A binder to this site on the Xre/MbcA/ParS-like toxin-binding domain-containing antitoxin from Gilvimarinus faces a mixed chemical problem. Leucine, phenylalanine and methionine side chains offer nonpolar surface, but they lie among asparagines, lysines and loop backbone whose polar groups need new partners when water is displaced.

Target sequence: MNRAAENILTRWGISPSDQRLILGVPESENAYEEKGEYIIAIDDALKRLFENPKNIDQFMTMKNYNPPFCGLRPIDLLLSGDIRDFKKAWLAINAVARGHL

Starting nanobody (VHH): QVQLQESGGGLVQAGGSLRLSCAASGGTISNYDIGWFRQAPGKEREFVAASRGSGGSTYYADSVRGRFTISRDNAKNTVYLEMNSLKPEDTAVYYCAASYNNSFPPFDDDWYDFWGQGTQVTVSS

Here is the predicted structure of the unmutated complex.
């Protein structure tokens, strides 16, 4: 059960309906748990990247012009429900959080 | 993480000019919004100028508009603040700051998480 991932999405301000689009449901997707792990990893990377809690909590819902977001909100990449888009978002944020680009 | 170092401050007569540099390492400045802020003794830190990492938009405080110019040199991973027609009230420590988040109000220093150590600018009358 990815309660931690759901709590993170709620803290980011994501509606319950959009949370279902992002994570899917446990019974119908073998990737449900993997998506949750990406959400947790993204949140961890945001906490390393930003010191300001507003930035940590709001980054995913504010437009970002860097690849792969290209003028969309980072959360919009996750709304597809495609695990490859989760990986793209995580790689971009984690790389900057580590300082190696 | 990106690290920033300002340079180019100093003492100048009123009406003079200076160019400040904000050199970045550990990150590519084209991925960051860059802002310049300043703080005079006994005053709050205030916004001076900003440059968006995407689209090239620039922003200036009213007190410096027309006198200061912010620019980027991506090849040198450096942002500049060209300051002309300097006044004694421009005396302050000048800081550059960066944010990977690039859709916030550029004058709001709460959104910048990476800060340089500052460089002193003193304008004598």
């Amino acid at each position: 059960m990815n309660r931690a991932a759901e709590n993170i999405l709620t803290r980011w301000g994501i509606s319950p309906s959009d949370q279902r689009l992002i994570l899917g449901v446990p019974e119908s997707e073998n990737a449900y748990e993997e998506k949750g792990e990406y959400i947790i990893a993204i949140d961890d990377a945001l906490k390393r990247l930003f010191e300001n809690p507003k930035n940590i909590d709001q980054f995913m819902t504010m437009k970002n012009y860097n690849p792969p977001f290209c003028g969309l909100r980072p959360i919009d990449l996750l709304l597809s429900g495609d695990i490859r888009d989760f990986k793209k978002a995580w790689l971009a944020i984690n790389a900057v959080a580590r300082g190696h680009l | 993480q990106v690290q920033l170092q300002e340079s180019g401050g100093g003492l100048v007569q009123a009406g003079g000019s200076l160019r400040l540099s904000c050199a970045a390492s550990g990150g590519t400045i084209s991925n960051y919004d860059i802002g310049w802020f300043r703080q005079a003794p006994g005053k709050e830190r205030e916004f001076v100028a900003a440059s968006r990492g995407s689209g090239g938009s620039t922003y200036y405080a009213d007190s410096v508009r027309g006198r200061f110019t912010i620019s980027r040199d991506n090849a040198k991973n450096t942002v500049y603040l060209e300051m002309n027609s300097l006044k004694p009230e421009d005396t302050a420590v000048y800081y550059c700051a960066a944010s990977y988040n690039n859709s916030f109000p550029p004058f709001d220093d709460d959104w910048y998480d990476f800060w340089g150590q500052g460089t002193q600018v003193t304008v004598s009358s």

Residues are numbered sequentially along each chain, without an antibody scheme. All structures and binding outcomes here were predicted, with no experimental measurements behind them. The starting nanobody engaged mainly through its third binding loop, CDR3. Each mutant was built from and compared with the baseline, the best design up to that point, and swaps were carried forward only where stated. All swaps were in the nanobody, and target residues are labelled as such.

Asp110→Pro, in CDR3, ranked far lower. The backbone of Asp110 had hydrogen-bonded to target Asn52, and the mutant could not be placed reliably. Proline lacks an amide hydrogen and restricts the backbone, either of which could have disrupted this contact.

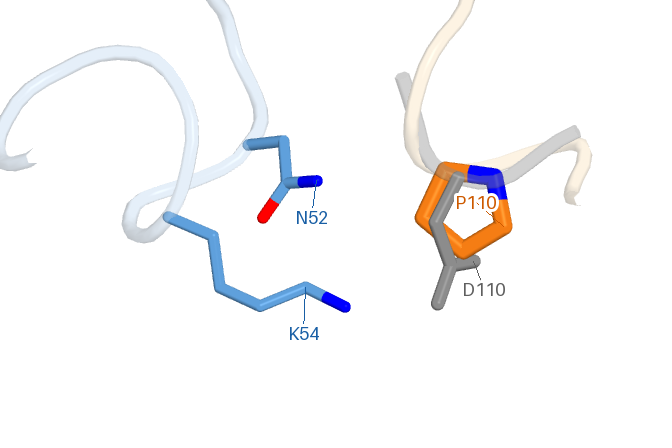
Asp110→Pro overlaid on the baseline pose near target Asn52 and Lys54, with the old side chain gray, the new one orange and target residues blue. The close-ups each come from a single predicted structure, whose polar contacts are dashed; the text follows the consensus of the predictions, so the two can differ.

Asn101→Ser/Trp111→Asn/Phe114→Leu scored far below the baseline, with no dependable binding geometry. Asn101 had lain against target Phe50, Phe59 and Met62, Trp111 against target Lys54 and Met62, and both had hydrogen-bonded to target Asn55. Phe114 had met target Leu49. Shrinking all three CDR3 side chains probably left too little surface covered.

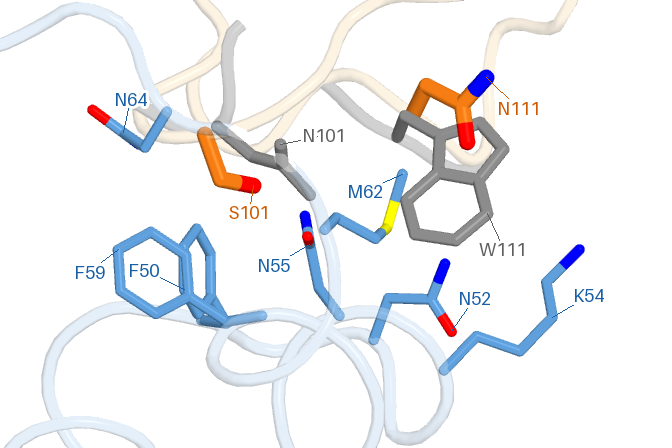
Asn101→Ser and Trp111→Asn overlaid on the baseline pose near target Phe50, Asn55 and Met62.

With Asn31→Tyr, in CDR1, the modelled interface improved. The backbone hydrogen bond to target Asn66 survived, while tyrosine added contact with that residue and target Leu101. Its larger ring plausibly covered surface that asparagine had left open. This mutant became the baseline.

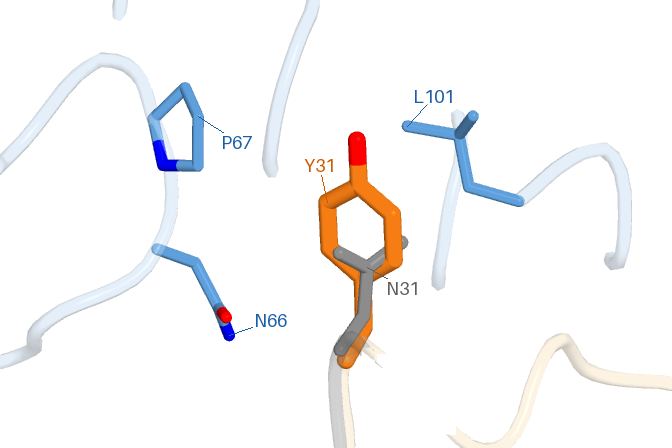
Asn31→Tyr beside target Asn66, Pro67 and Leu101.

Ser103→Gly/Asp110→Asn/Asp113→Val was expected to be a much weaker binder, and its placement was uncertain. In the baseline, Ser103 hydrogen-bonded to the backbone of target Lys63, Asp110 formed a salt bridge with target Lys54, and Asp113 hydrogen-bonded to target Glu51, Asn52 and Asn55. These CDR3 swaps removed a hydroxyl and both charges together, so their individual costs remained unknown.

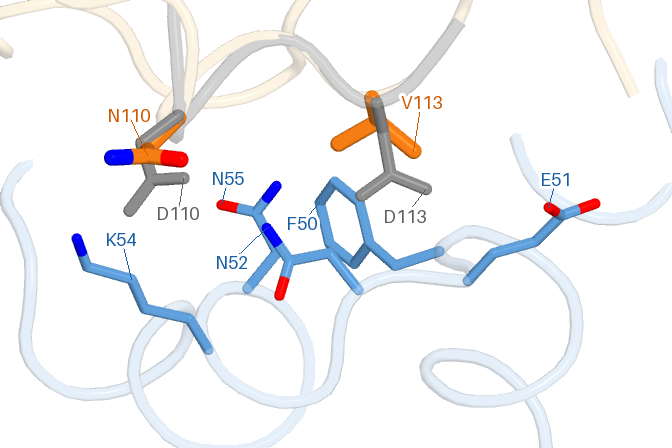
Asp110→Asn and Asp113→Val overlaid on the baseline pose near target Glu51, Lys54 and Asn55.

Tyr31→Asn/Phe104→Ile/Pro106→Leu ranked about level with the baseline. Position 31 lost target Leu101 but kept target Asn66. In CDR3, position 104 still only grazed the target and 106 stayed clear, while Asn102 traded contact with target Asn64 for a hydrogen bond to target Asn66. That exchange may have offset losing the ring.

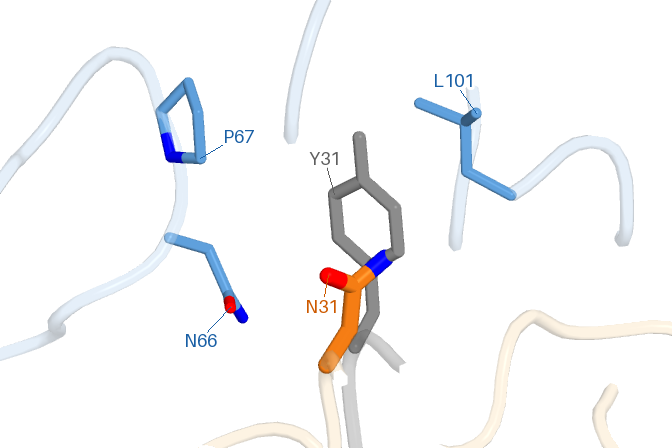
Tyr31→Asn beside target Asn66, Pro67 and Leu101.

For Tyr100→Arg/Asp113→Asn/Phe114→Gly, all in CDR3, the modelled interface deteriorated sharply, leaving no trustworthy pose. Tyr100 had nestled among target Leu49, Phe50, Phe59 and Val96, a hydrophobic setting likely to disfavor arginine's charge. Neutralizing Asp113 and removing Phe114's light touch on target Leu49 may also have contributed.

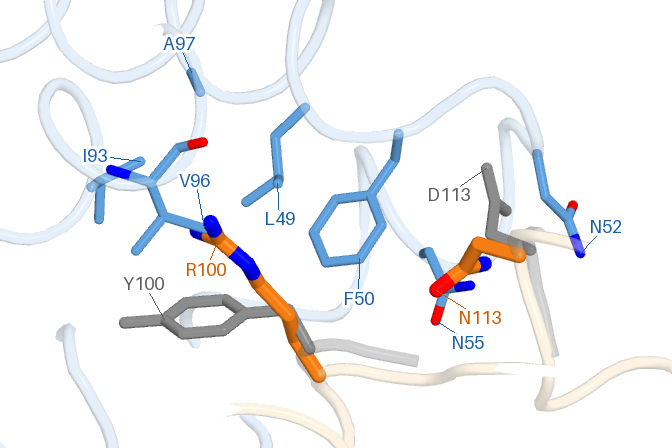
Tyr100→Arg and Asp113→Asn overlaid on the baseline pose near target Leu49, Phe50, Asn55 and Val96.

Gly56→Asp/Pro106→Val/Phe107→Tyr scored above the baseline and replaced it. Neither position 56 in CDR2 nor 106 and 107 in CDR3 made persistent contact with the target, before or after. The contacts therefore did not explain the gain.

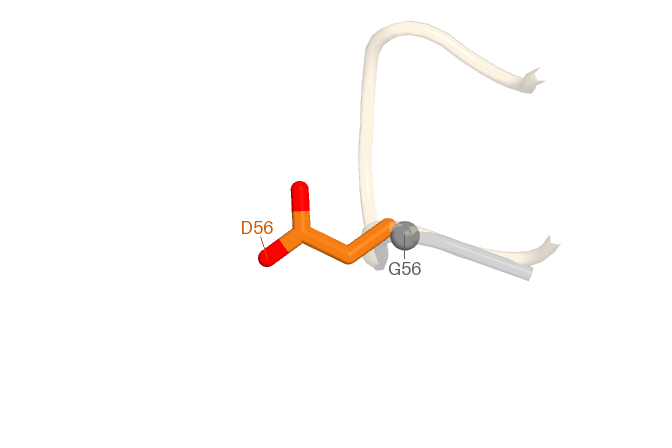
Gly56→Asp, with no target residue close enough to draw.

Asn102→Val, in CDR3, ranked much lower and gave no reliable pose. Asn102 had rested against target Asn64 and Tyr65, hydrogen-bonding to the latter's backbone. Valine's branched, nonpolar side chain probably suited this polar loop poorly in both shape and chemistry.

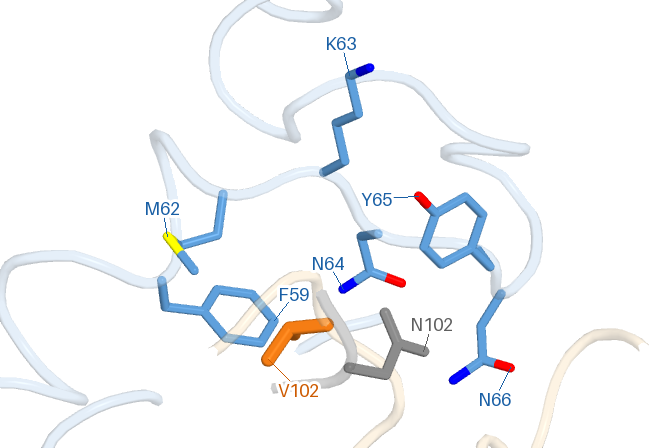
Asn102→Val near target Asn64, Tyr65 and Asn66.

Ser99→Glu was expected to be a far weaker binder. This CDR3 serine had only brushed target Phe50, and glutamate made no lasting contact. However, Tyr100 lost its backbone hydrogen bond to target Asn64, and Asn101 lost its hold on target Phe50 and Asn55. The longer, charged side chain apparently disturbed its neighbors.

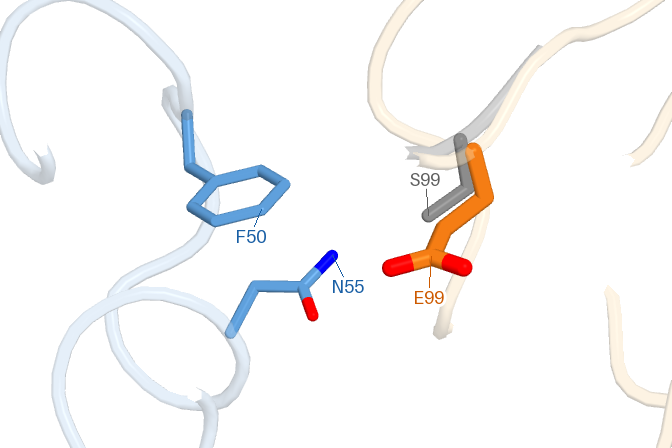
Ser99→Glu near target Phe50 and Asn55.

Tyr31→Lys/Ser103→Tyr/Asp113→Glu scored far below the baseline, without a convincing pose. The swaps removed the ring beside target Leu101, added bulk where serine had met target Lys63, and lengthened the acid facing target Glu51 and Asn55. Keeping the charge at 113 did not preserve the fit, though any of the swaps could have been responsible.

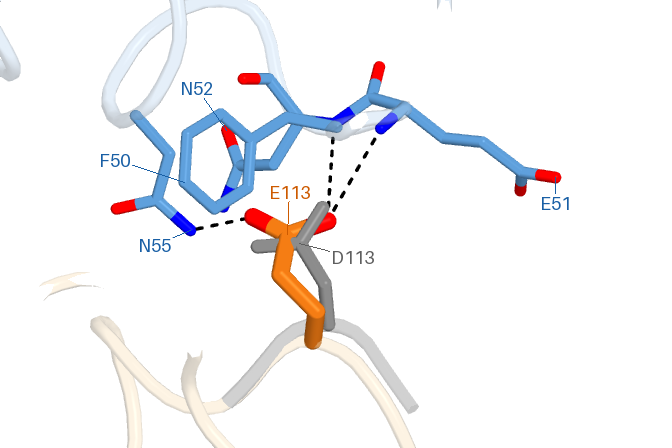
Asp113→Glu near target Phe50, Glu51, Asn52 and Asn55.

With Thr28→Glu/Asn102→Thr/Ser103→Ala, the modelled interface deteriorated greatly. CDR1 position 28 lost its backbone hydrogen bond to target Leu101, and alanine lost serine's bond to target Lys63. Thr102 bonded to the backbone of target Lys63 and Tyr65, but Asn101 and Asp113 lost bonds to target Asn55 and Asn52, respectively. Local hydrogen bonding at 102 seemingly could not compensate for the wider losses.

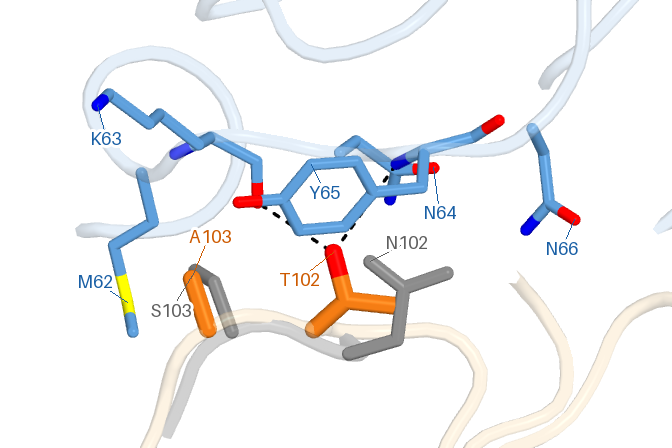
Asn102→Thr and Ser103→Ala beside target Lys63, Asn64 and Tyr65.

Thr28→Asn/Ser99→Gly/Asn102→Ile ranked far lower, and its position on the target was unresolved. Thr28 had met target Leu101, and Ser99 had skimmed target Phe50. Isoleucine put another branched hydrocarbon where Asn102 had bonded to target Tyr65, making it a plausible but unproven cause.

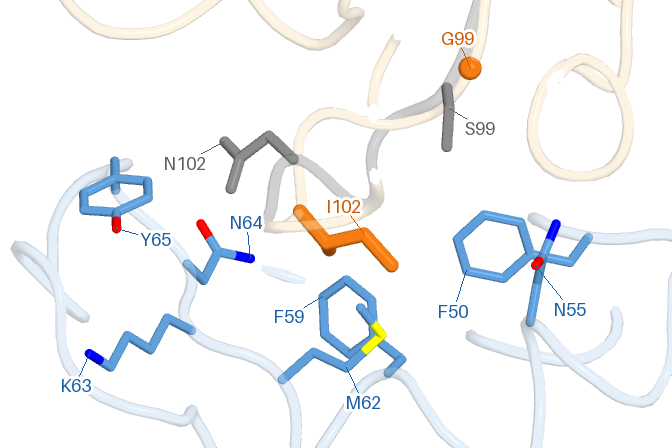
Asn102→Ile and Ser99→Gly overlaid in one view with target Phe50, Asn64 and Tyr65.

Asp33→Asn/Phe104→Gly was expected to be a stronger binder and became the baseline. CDR1 position 33 stayed off the target, and glycine, like phenylalanine, only grazed target Met62. Asn102 exchanged contact with target Asn64 for a bond to target Asn66, and Ser103 reached target Tyr65. Meanwhile, Asp110 lost its salt bridge and Trp111 its bond to target Asn55. CDR3 may have settled more favorably, but the contacts gave no clear explanation.

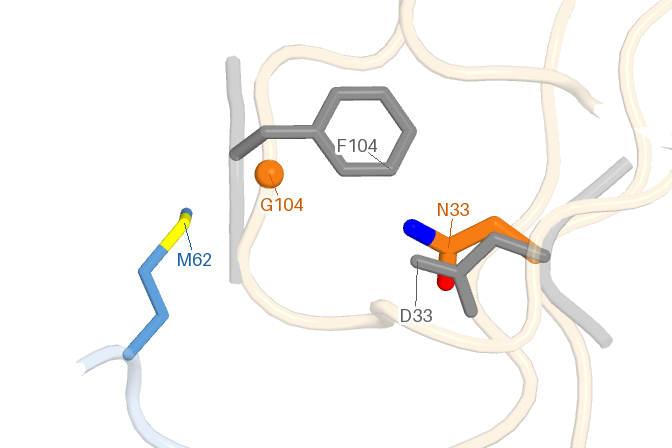
Phe104→Gly and Asp33→Asn, with target Met62.

Ser57→Glu, in CDR2, scored roughly even with the baseline. Neither residue engaged the target. Elsewhere, Asp110 regained its salt bridge with target Lys54 while Asn101 lost contact with target Phe50, shifts that may have cancelled.

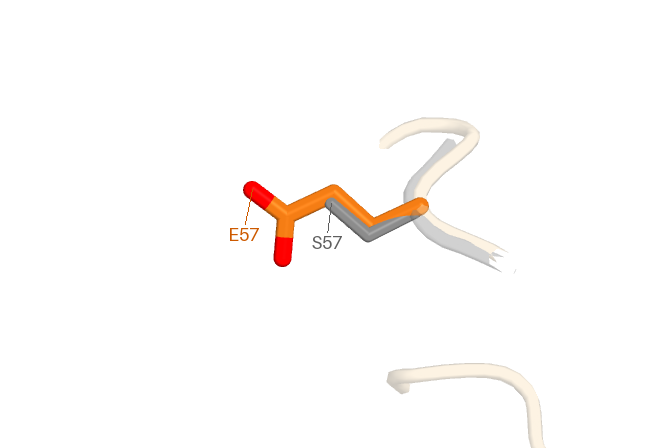
Ser57→Glu, with no target residue close enough to draw.

For Tyr32→Asp/Tyr100→Arg/Phe114→Tyr, the modelled interface deteriorated severely and no credible pose emerged. Tyr32, in CDR1, had hydrogen-bonded to the backbone of target Leu101, and Phe114 had rested on target Leu49. Arginine again replaced the ring in the hydrophobic patch, consistent with a need for nonpolar bulk at 100, although that swap was never tested alone.

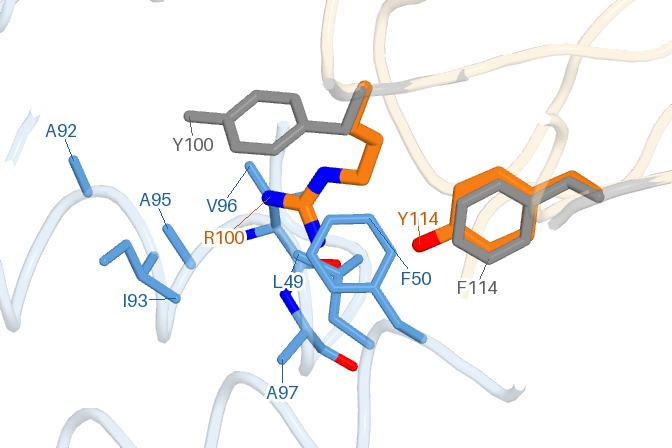
Tyr100→Arg and Phe114→Tyr overlaid on the baseline pose near target Leu49, Phe50 and Val96.

Ser103→Ala/Asp113→Asn ranked lower. Alanine still touched target Lys63 and Tyr65, and asparagine still touched target Phe50, but their hydrogen bonds to target Lys63, Glu51 and Asn55 disappeared. Asp110 gained a backbone bond to target Asn55. The result suggested that shape alone was insufficient at one or both positions.

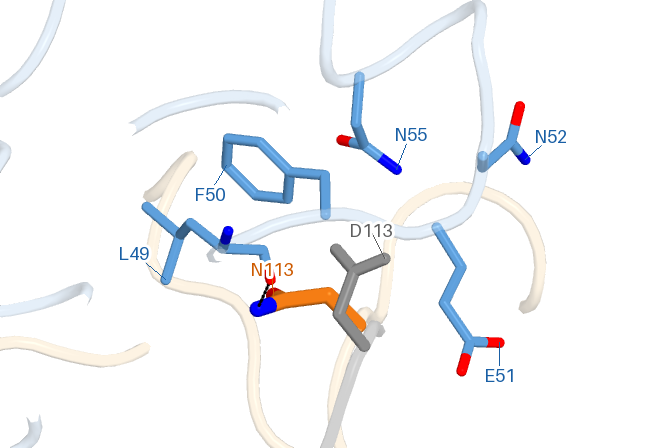
Asp113→Asn beside target Phe50, Glu51 and Asn55.

Ser54→Met/Gly104→Val/Phe114→Lys scored above the baseline and was carried forward. In CDR2, methionine extended serine's contact with target Tyr65 to target Asn66. Valine sat more firmly against target Met62, whereas lysine only skimmed target Leu49 and Glu51. Arg52 also reached target Tyr65, Asp108 paired with target Lys54, and Trp111 recovered its bond to target Asn55. Fuller coverage probably helped, though no swap was isolated.

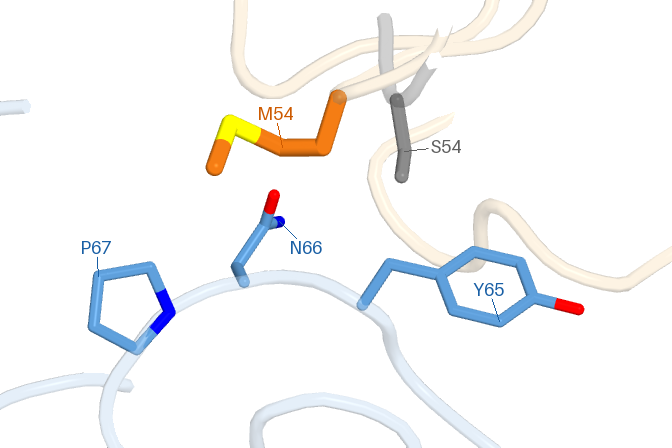
Ser54→Met beside target Tyr65, Asn66 and Pro67.

Asn102→Lys was expected to be a much weaker binder. Lysine lay against target Asn64 and Asn66 but lost asparagine's hydrogen bonds to target Tyr65 and Asn66. The recently gained contacts of Arg52, Met54 and Asp108 also vanished. A long, charged chain apparently could not reproduce the compact amide's fit.

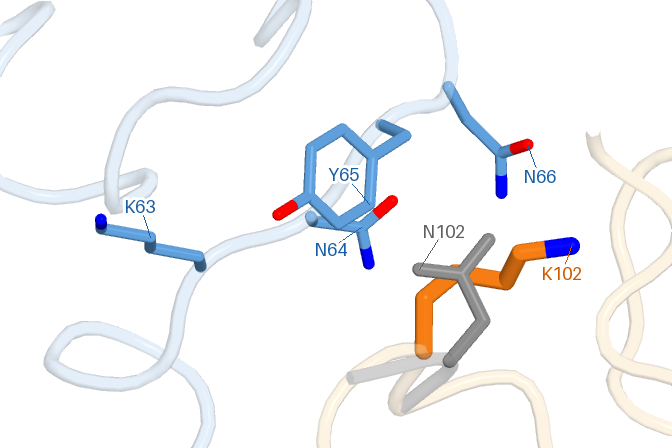
Asn102→Lys beside target Asn64, Tyr65 and Asn66.

The best design was therefore the Ser54→Met/Gly104→Val/Phe114→Lys mutant, which ranked far above the start and had a confidently modelled interface. Its accumulated swaps were Asn31→Tyr/Asp33→Asn/Ser54→Met/Gly56→Asp/Phe104→Val/Pro106→Val/Phe107→Tyr/Phe114→Lys.

Final nanobody: QVQLQESGGGLVQAGGSLRLSCAASGGTISYYNIGWFRQAPGKEREFVAASRGMGDSTYYADSVRGRFTISRDNAKNTVYLEMNSLKPEDTAVYYCAASYNNSVPVYDDDWYDKWGQGTQVTVSS

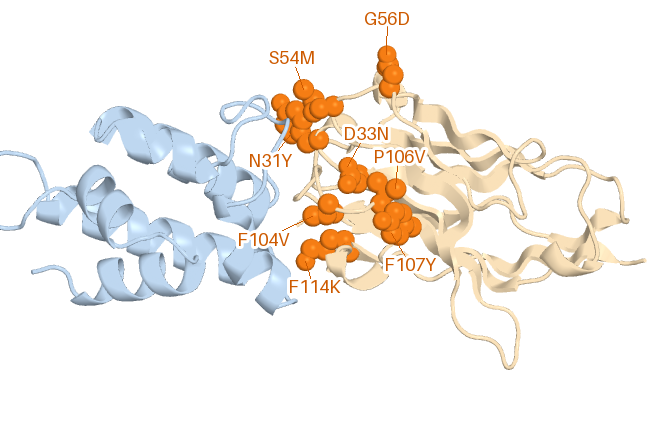
The final complex, with the target pale blue, the nanobody pale orange and side chains differing from the start shown as orange spheres.

For this target, the predictions favored a CDR3 combining aromatic bulk with short polar side chains. Tyr100 covered the hydrophobic patch of target Leu49, Phe50, Phe59 and Val96, and Trp111 lay across target Lys54 and Met62. Asn101 and Asp113 hydrogen-bonded to target Asn55, Asn102 and Ser103 bonded to the backbone of target Tyr65 and Lys63, and Asp108 and Asp110 complemented the charge of target Lys54. Around this core, the models favored an aromatic at 31 and accommodated nonpolar side chains at 54 and 104.

Single swaps argued most directly against proline at 110, glutamate at 99, and valine or lysine at 102. Combined swaps also cautioned against charge at 100, shrinking 101 and 111, or sacrificing the hydrogen bonds at 103 and 113. The predictions favored keeping that core intact while varying the residues around its edge.